# Editing a minibinder against a Fusobacterium YopX domain protein

The target is a YopX protein domain-containing protein from Fusobacterium.

Target sequence: MKLRGKIYSIVTGGVYKVLNINFESRKITGINKNEELTFEFKDVIWLESTGIKEDKKYIYTDDYLLATKDENLILCGIVKRRKDGVFVLENKKQHKSIPLIELKASGVKLINLQNHKIYFAKKNNKTIKK

Starting binder: NKKVKYTVEEKRLLQRLNELIEEIDEDEKNLRNALIEIRGYLLGVKSKIKFKSEEERLNFGKLLAKDIIDFIEDQV

In silico complex, binder last:
């Protein structure tokens, strides 16, 4: 089993590298600069790494990226995994989908603005009352 | 800039950008900085990008503003 990826915790609001997954107990252990914690599966959002880096940081599924070349916008959209396993930058409104590998090979700069799932998880947490 | 006459669409985009810049959490630095930069393209604030014309700058800014607002409003 590959332990590649990161999680966002709705409990702490933090982002963690995955250290361990226990499927029997349904718990996942993550670590960041501040802490190492174990969470229940229902309390985390799992982000799959594409294996592609920009500015020494991995790009994850559901990242919202601006793709630019020579200061011209090529595409903006959300990182998705195609059925064949290829990671693409997708803009559904424009019906465009470009493999990240092709964008990188073309010398395109990718600006990571925010992860879609994390962004809306944070907004939902702010509206949840206990 | 009082010399630039904005279309109705451009005025609406500027208003929405201003609202979002105030609403976005400070922890969302990249997203907030992108909103500010896109607003700058519409306002004509000096930028490192050299545009061939005011029309090119405004069109660039409008394209980016529509997309980022759609993302924030979960319409992507």
């Amino acid at each position: 089993m590959k332990l590649r990826g990161k999680i966002y915790s709705i409990v702490t609001g933090g982002v963690y590298k995955v250290l361990n997954i226990n499927f029997e107990s349904r718990k996942i252990t993550g670590i960041n600069k501040n802490e190492e914690l174990t969470f229940e599966f229902k309390d985390v959002i799992w982000l799959e790494s594409t294996g592609i880096k920009e500015d020494k940081k991995y790009i994850y599924t559901d990242d919202y990226l601006l793709a630019t070349k020579d200061e011209n916008l090529i595409l903006c959209g959300i990182v998705k995994r195609r059925k064949d396993g290829v990671f693409v930058l997708e803009n559904k409104k424009q019906h465009k989908s470009i493999p990240l590998i092709e964008l990188k090979a073309s010398g395109v700069k990718l600006i990571n603005l925010q992860n879609h799932k994390i962004y809306f998880a944070k907004k939902n947490n702010k509206t949840i009352k206990k | 800039n009082k010399k630039v006459k904005y279309t109705v669409e451009e005025k609406r985009l500027l208003q929405r950008l201003n609202e979002l810049i105030e609403e976005i959490d400070e922890d969302e630095k990249n997203l907030r900085n992108a909103l500010i930069e896109i607003r700058g393209y519409l306002l004509g604030v000096k930028s490192k990008i050299k545009f061939k014309s005011e029309e090119e700058r405004l069109n660039f800014g409008k394209l980016l503003a529509k997309d980022i607002i759609d993302f924030i409003e979960d319409q992507v």

Every structure and binding outcome here is a prediction, with no laboratory measurement behind it.

## Mutant 1

Problem: The starting binder, our first template, has no reliably modelled position on the target. Does changing its Glu37 to Asn, in helix 2, bring about stronger predicted binding?

Solution: No; predicted binding roughly matches the template, which stays. Removing this charge leaves the binder's position unresolved.

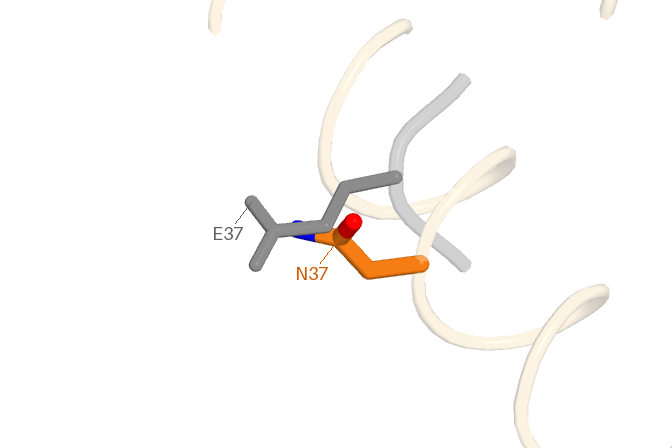
Glu37 to Asn, with the old side chain gray and the new one orange; target residues, blue in close-ups, are too distant to appear. The close-ups each come from a single predicted structure, whose polar contacts are dashed; some don't hold up in repeat predictions, and the text doesn't count them.

## Mutant 2

Problem: In binder helix 3, with no contacts yet established, how does Phe71 to Trp fare against the template?

Solution: It fares far better in the prediction and becomes the template. Trp71 nestles against target Tyr64, Leu113, His116, Tyr119 and Phe120 and hydrogen-bonds to His116. The larger indole ring probably anchors the binder in this largely aromatic pocket.

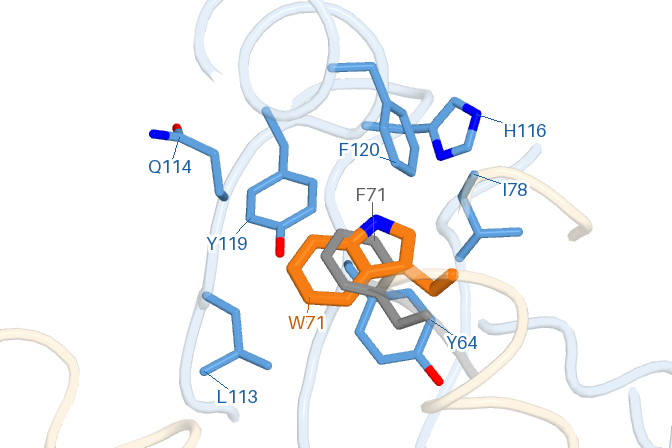
Phe71 to Trp among target Tyr64, Leu113, His116, Tyr119 and Phe120.

## Mutant 3

Problem: Binder Asn30 (helix 2) touches target Ile111, and binder Leu63 (helix 3) touches target Lys93 and Gln94. Is binding preserved with Asn30 to Glu and Leu63 to Asp?

Solution: Predicted binding is preserved and improved, and both edits join the template. Each position keeps its partners. Binder Glu28 gains packing against target Tyr119, binder Asp67 and Asp74 each lose a packing contact, and Trp71 now bonds to target His116 through its backbone. Aspartate may suit the positive Lys93 better than leucine, but neither edit can be credited alone.

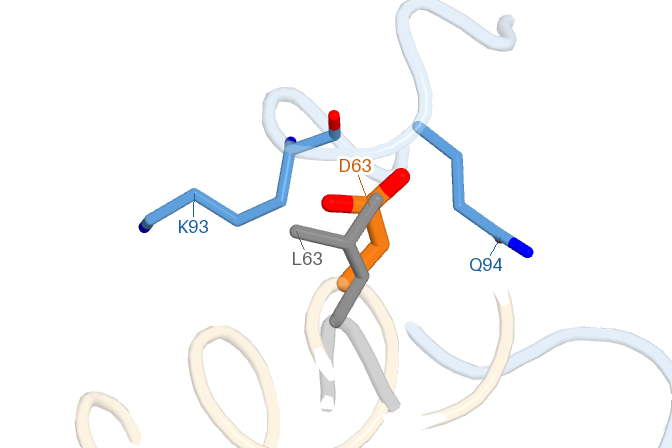
Leu63 to Asp beside target Lys93 and Gln94.

## Mutant 4

Problem: Binder Glu30 rests against target Ile111, and the backbone of binder loop residue Lys48 hydrogen-bonds to target Asn72. Tell me if Glu30 to Met with Lys48 to Tyr compromises binding.

Solution: Yes, predicted binding is severely compromised, and no dependable complex emerges. Either lost charge, or the added ring, could be responsible.

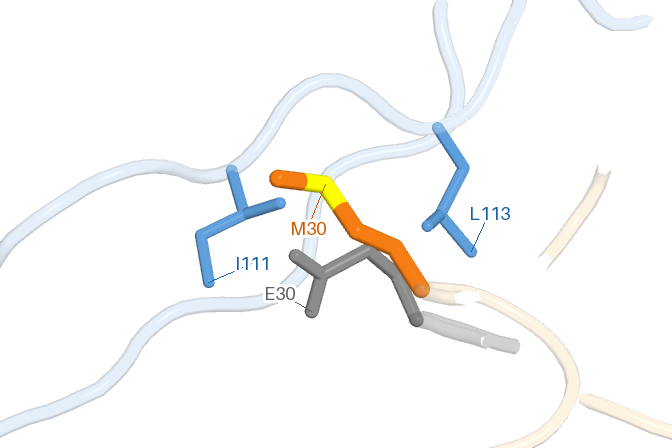
Glu30 to Met near target Ile111 and Leu113.

## Mutant 5

Problem: Binder Leu64, in helix 3, lies against target Leu75 and Cys76. Does Leu64 to Pro give stronger binding than the template?

Solution: No, predicted binding weakens sharply, and the binder's placement becomes uncertain. Proline lacks a backbone amide hydrogen and probably distorts the helix that carries Trp71.

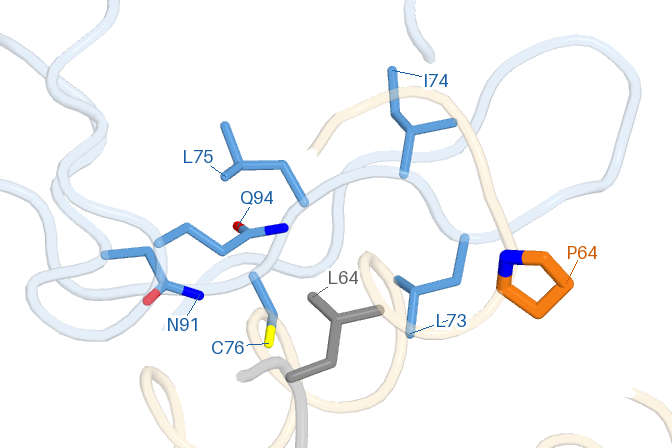
Leu64 to Pro, overlaid on the template's pose, near target Leu75 and Cys76.

## Mutant 6

Problem: Binder Glu30 contacts target Ile111, while binder Asp63 contacts target Lys93 and Gln94. How does Glu30 to Leu with Asp63 to Gln fare?

Solution: It is predicted to fare far worse, with no settled binding mode. Removing two acids may weaken attraction to this lysine-rich site, though their effects are not separated here.

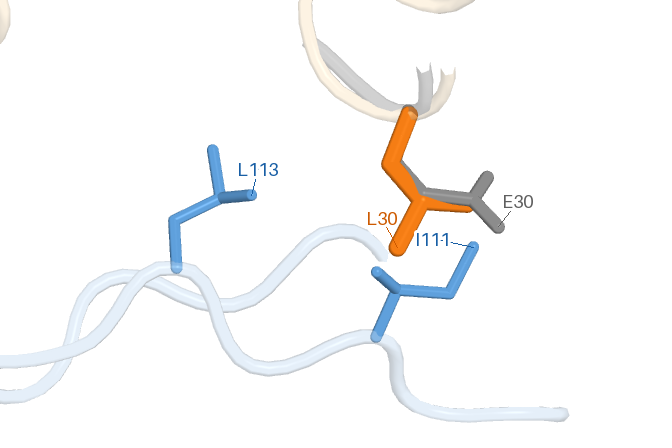
Glu30 to Leu, overlaid on the template's pose, near target Ile111 and Leu113.

## Mutant 7

Problem: Binder loop residue Glu28 touches and hydrogen-bonds to target Tyr119. Binder Trp71 sits among target Tyr64, Leu113, His116 and Tyr119. Is binding preserved with Glu28 to Tyr and Trp71 to Ile?

Solution: No, predicted binding is greatly reduced, and the binder cannot be placed reliably. Losing the indole is a likely cause, although the loop edit may contribute.

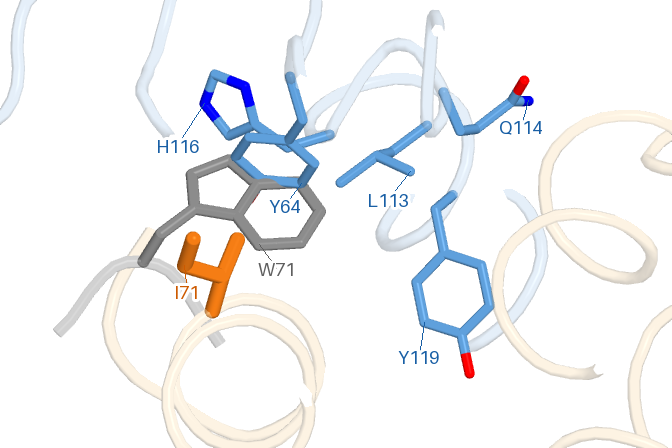
Trp71 to Ile among target Tyr64, Leu113, His116 and Tyr119.

## Mutant 8

Problem: Binder Glu28 bonds to target Tyr119, while binder Asp67, in helix 3, hydrogen-bonds to target Tyr64 and touches target Asn91. Tell me if Glu28 to Tyr with Asp67 to Val compromises binding.

Solution: Yes, computed binding suffers badly. No clear docking remains even with Trp71 present, which suggests that one or both acids provide important hydrogen bonds to the pocket's tyrosines.

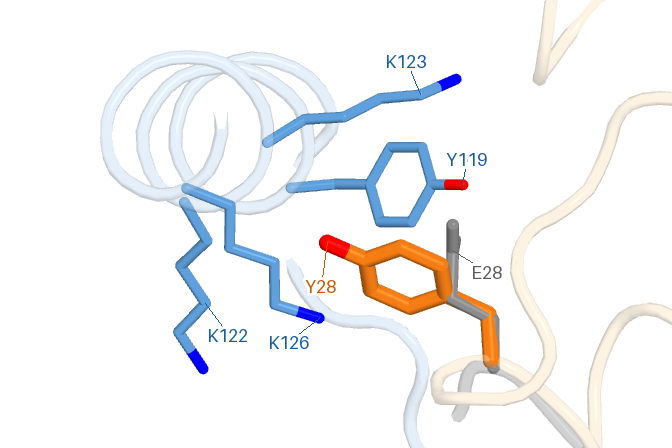
Glu28 to Tyr, overlaid on the template's pose, near target Tyr119, Lys122, Lys123 and Lys126.

## Mutant 9

Problem: The binder's terminal Val76 leans on target His116 and Lys117. Does Val76 to Ile bring about stronger binding?

Solution: No, predicted binding weakens greatly, leaving no trustworthy arrangement. The contacts do not explain so large an effect from one added carbon.

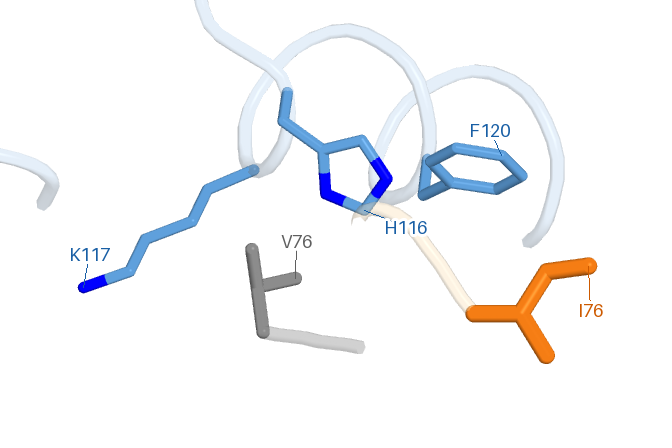
Val76 to Ile, overlaid on the template's pose, near target His116, Lys117 and Phe120.

## Mutant 10

Problem: Binder Leu64 meets target Leu75 and Cys76. How does Leu64 to Ile fare compared with the template?

Solution: It fares far worse in the model. Ile64 only grazes target Leu73, Ile74, Cys76 and Gln94, although binder Asp67 gains contact with target Lys93. Branching nearer the backbone seems to spoil the fit, so hydrophobicity alone is probably not enough.

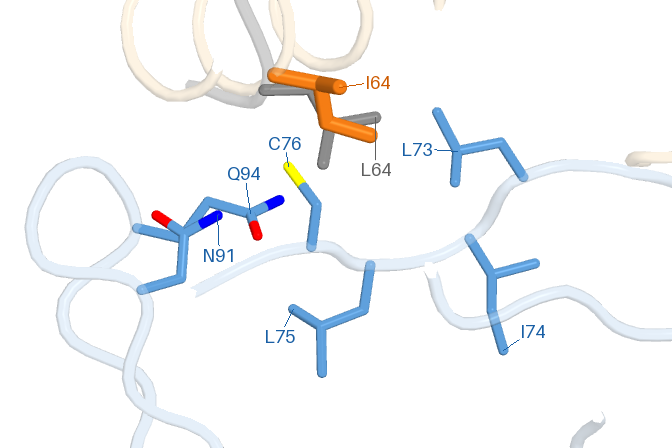
Leu64 to Ile beside target Leu73, Ile74, Leu75, Cys76 and Gln94.

## Mutant 11

Problem: Binder Glu37 touches and hydrogen-bonds to target Asn72 and Leu73, bonding to the latter's backbone. Binder Ile38 also touches Leu73. Is binding preserved with Glu37 to Phe and Ile38 to Val?

Solution: No, it is predicted to fall steeply. Phe37 lies against target Glu71 and Asn72 without hydrogen bonds, and Val38 scarcely reaches Leu73. Binder Leu64 and Asp74 also lose some packing. Lost bonds and a shorter side chain may both loosen helix 2's hold.

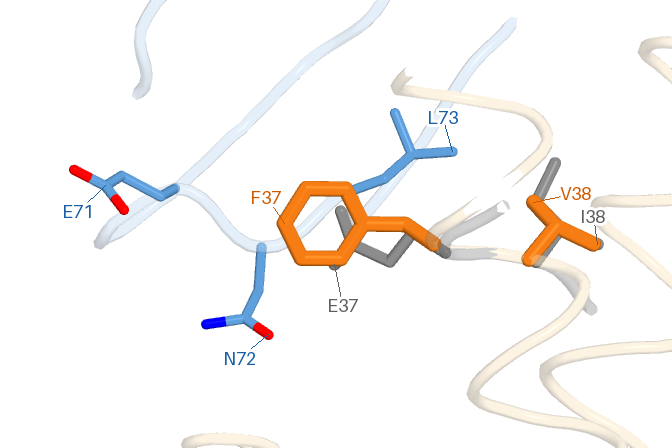
Glu37 to Phe and Ile38 to Val beside target Glu71, Asn72 and Leu73.

## Mutant 12

Problem: In binder helix 2, Glu37 and Tyr41 both hydrogen-bond to the backbone of target Leu73. Tell me if Glu37 to Thr with Tyr41 to Ala compromises binding.

Solution: Yes, predicted binding is compromised. Thr37 merely touches Leu73, and Ala41 has no consistent partner. Binder Lys48 loses its bond to target Asn72, and binder Leu64 shifts its contacts. This target strand apparently favors side chains that can bond to its backbone.

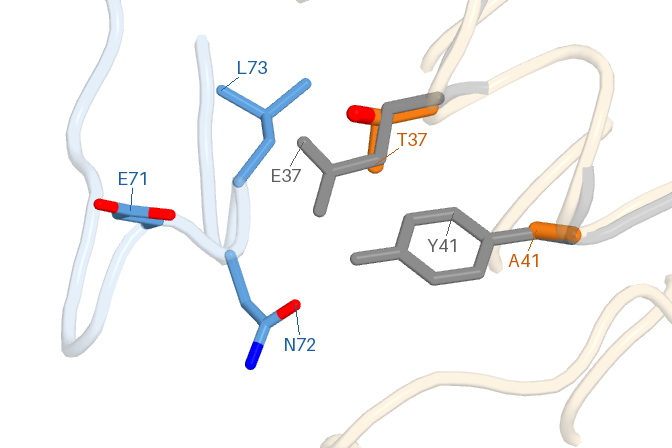
Glu37 to Thr and Tyr41 to Ala beside target Glu71, Asn72 and Leu73.

## Mutant 13

Problem: Binder Leu31, in helix 2, presses on target Leu113 and Tyr119, as does binder Trp71. Does Leu31 to Met with Trp71 to Tyr strengthen binding?

Solution: No, expected binding is much weaker, and the complex is poorly defined. Tyrosine, like the original phenylalanine, may be too small for the pocket, but the more flexible methionine could also hurt.

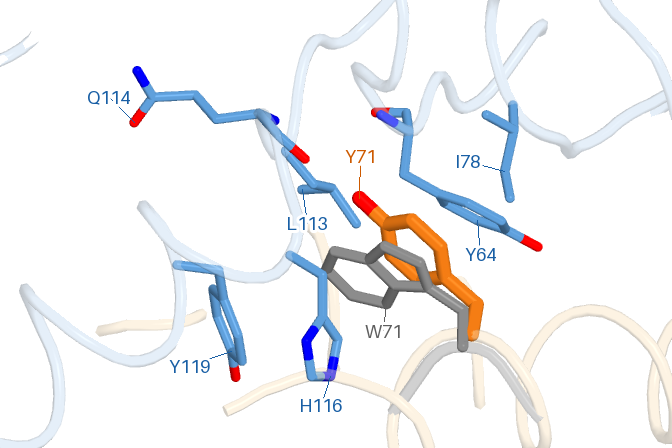
Trp71 to Tyr, overlaid on the template's pose, among target Tyr64, Leu113, His116 and Tyr119.

## Mutant 14

Problem: Binder Glu30 contacts target Ile111. How does Glu30 to Leu fare on its own?

Solution: It is predicted to fare far worse, with no reliable placement, so this edit could account for mutant 6. Asparagine and glutamate both allow a defined complex, whereas the leucine and methionine mutants do not. The position seems to favor polarity despite its hydrophobic neighbor.

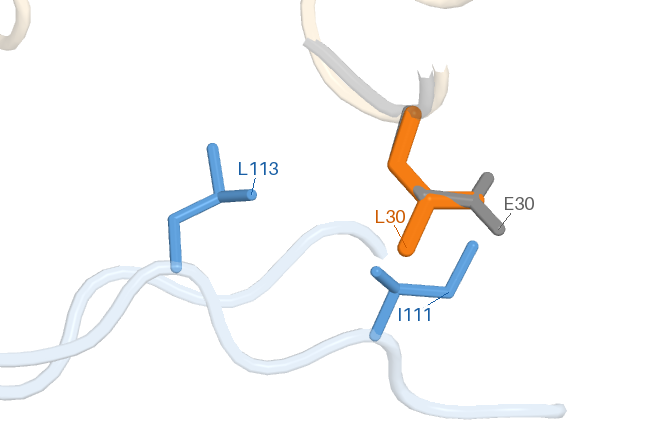
Glu30 to Leu, overlaid on the template's pose, beside target Ile111 and Leu113.

## Mutant 15

Problem: Binder loop residue Asp74 touches target His116 and hydrogen-bonds to it through its own backbone. Is binding preserved with Asp74 to His?

Solution: Yes, predicted binding is essentially preserved, and the template stays. His74 only brushes His116, suggesting that close contact here matters little.

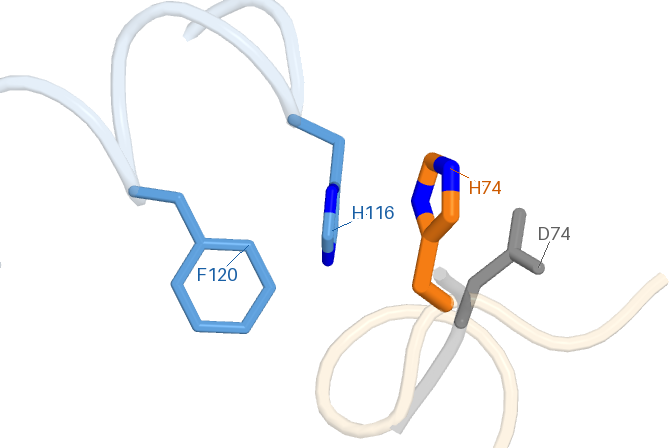
Asp74 to His near target His116 and Phe120.

## Mutant 16

Problem: Binder Glu37 bonds to target Asn72 and Leu73, while binder Ile72, in helix 3, hardly reaches target His116 and Phe120. Tell me if Glu37 to Asp with Ile72 to Phe compromises binding.

Solution: It doesn't; it strengthens predicted binding, and both edits join the template. Asp37 gives up target Asn72 but keeps the bond to Leu73's backbone, and binder Phe72 settles against target Tyr119 and Phe120. Binder Glu30 gains a salt bridge to target Lys109, and binder Ala34 now meets Leu73. The added aromatic packing plausibly helps, though neither edit is tested alone.

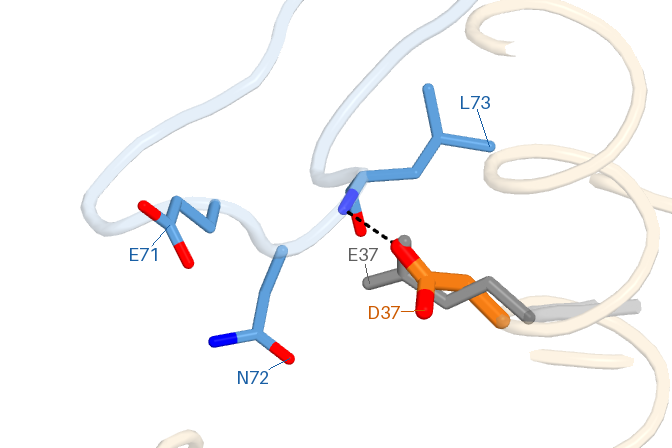
Glu37 to Asp beside target Glu71, Asn72 and Leu73.

## Mutant 17

Problem: Binder Trp71 now contacts target Tyr64, Ile78, Leu113, His116 and Tyr119. Does Trp71 to Asp bring about stronger binding?

Solution: No, predicted binding weakens drastically, with no convincing docking. A small charged group would leave the pocket unfilled and be costly to bury.

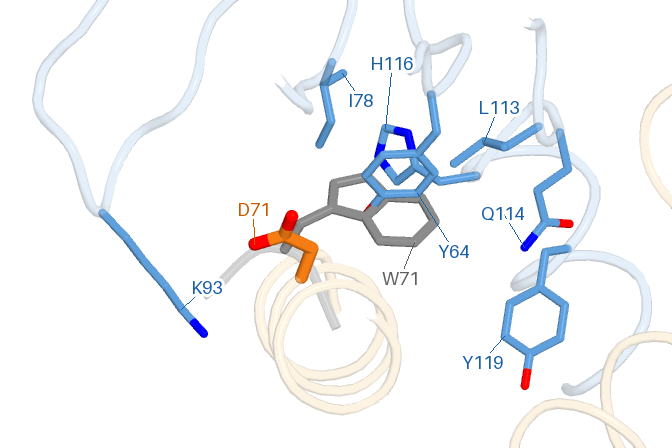
Trp71 to Asp among target Tyr64, Ile78, Leu113, His116 and Tyr119.

## Mutant 18

Problem: With binder Trp71 occupying that same pocket, how does Trp71 to Ile fare by itself?

Solution: It fares far worse in the prediction, and the binder's position is again unresolved. Isoleucine is hydrophobic but probably cannot replace the indole's broad, flat surface.

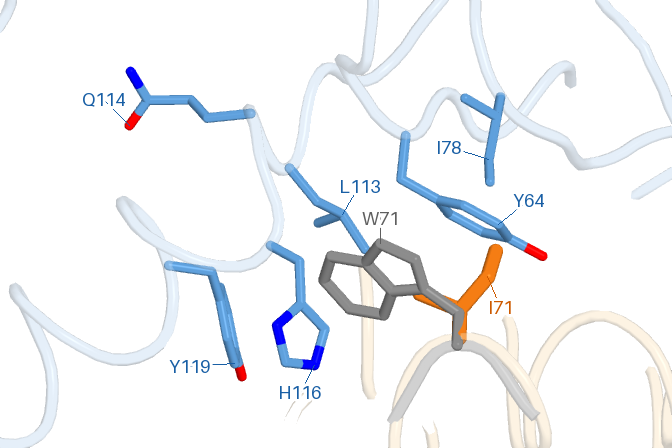
Trp71 to Ile, overlaid on the template's pose, among target Tyr64, Ile78, Leu113, His116 and Tyr119.

## What the target wants from a binder

The best design is mutant 16, predicted to bind far better than the start, with a confidently modelled interface. It carries Asn30 to Glu, Glu37 to Asp, Leu63 to Asp, Phe71 to Trp and Ile72 to Phe.

Final binder: NKKVKYTVEEKRLLQRLNELIEEIDEDEKELRNALIDIRGYLLGVKSKIKFKSEEERLNFGKDLAKDIIDWFEDQV

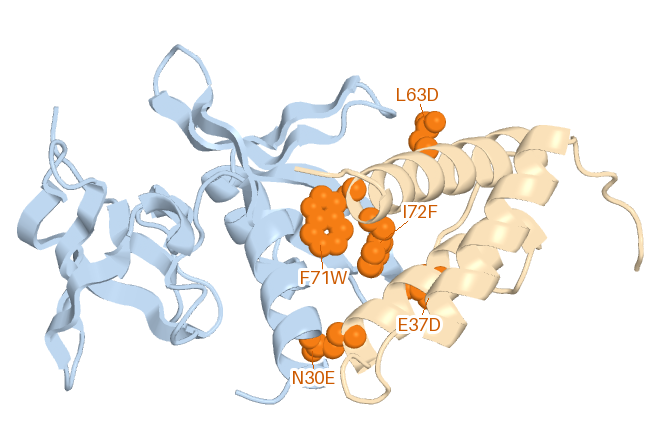
The final complex, with the target pale blue, the binder pale orange and side chains changed from the start as orange spheres.

Above all, the predictions favor tryptophan at binder position 71, in the pocket of target Tyr64, Ile78, Leu113, His116 and Tyr119. Binder Leu31 and Phe72 extend that hydrophobic patch, while binder Leu64 fits against target Leu75 and Cys76. At binder positions 37 and 41, they favor side chains that hydrogen-bond to the backbone of target Leu73, as aspartate and tyrosine do.

Around this core, the favored design sets acids against lysines. Binder Asp25 and Asp27 pair with target Lys126, binder Glu28 with target Lys123, and binder Glu30 with target Lys109. Binder Asp70 pairs with target Lys93, which binder Asp63 also touches, and binder Asp67 hydrogen-bonds to target Tyr64.

In the binder, the predictions disfavor smaller residues at 71, proline or isoleucine at 64, leucine at 30 and, for unclear reasons, isoleucine at 76. Removing the hydrogen-bonding groups at 28, 37, 41 or 67 also looks risky, although that evidence comes only from paired edits.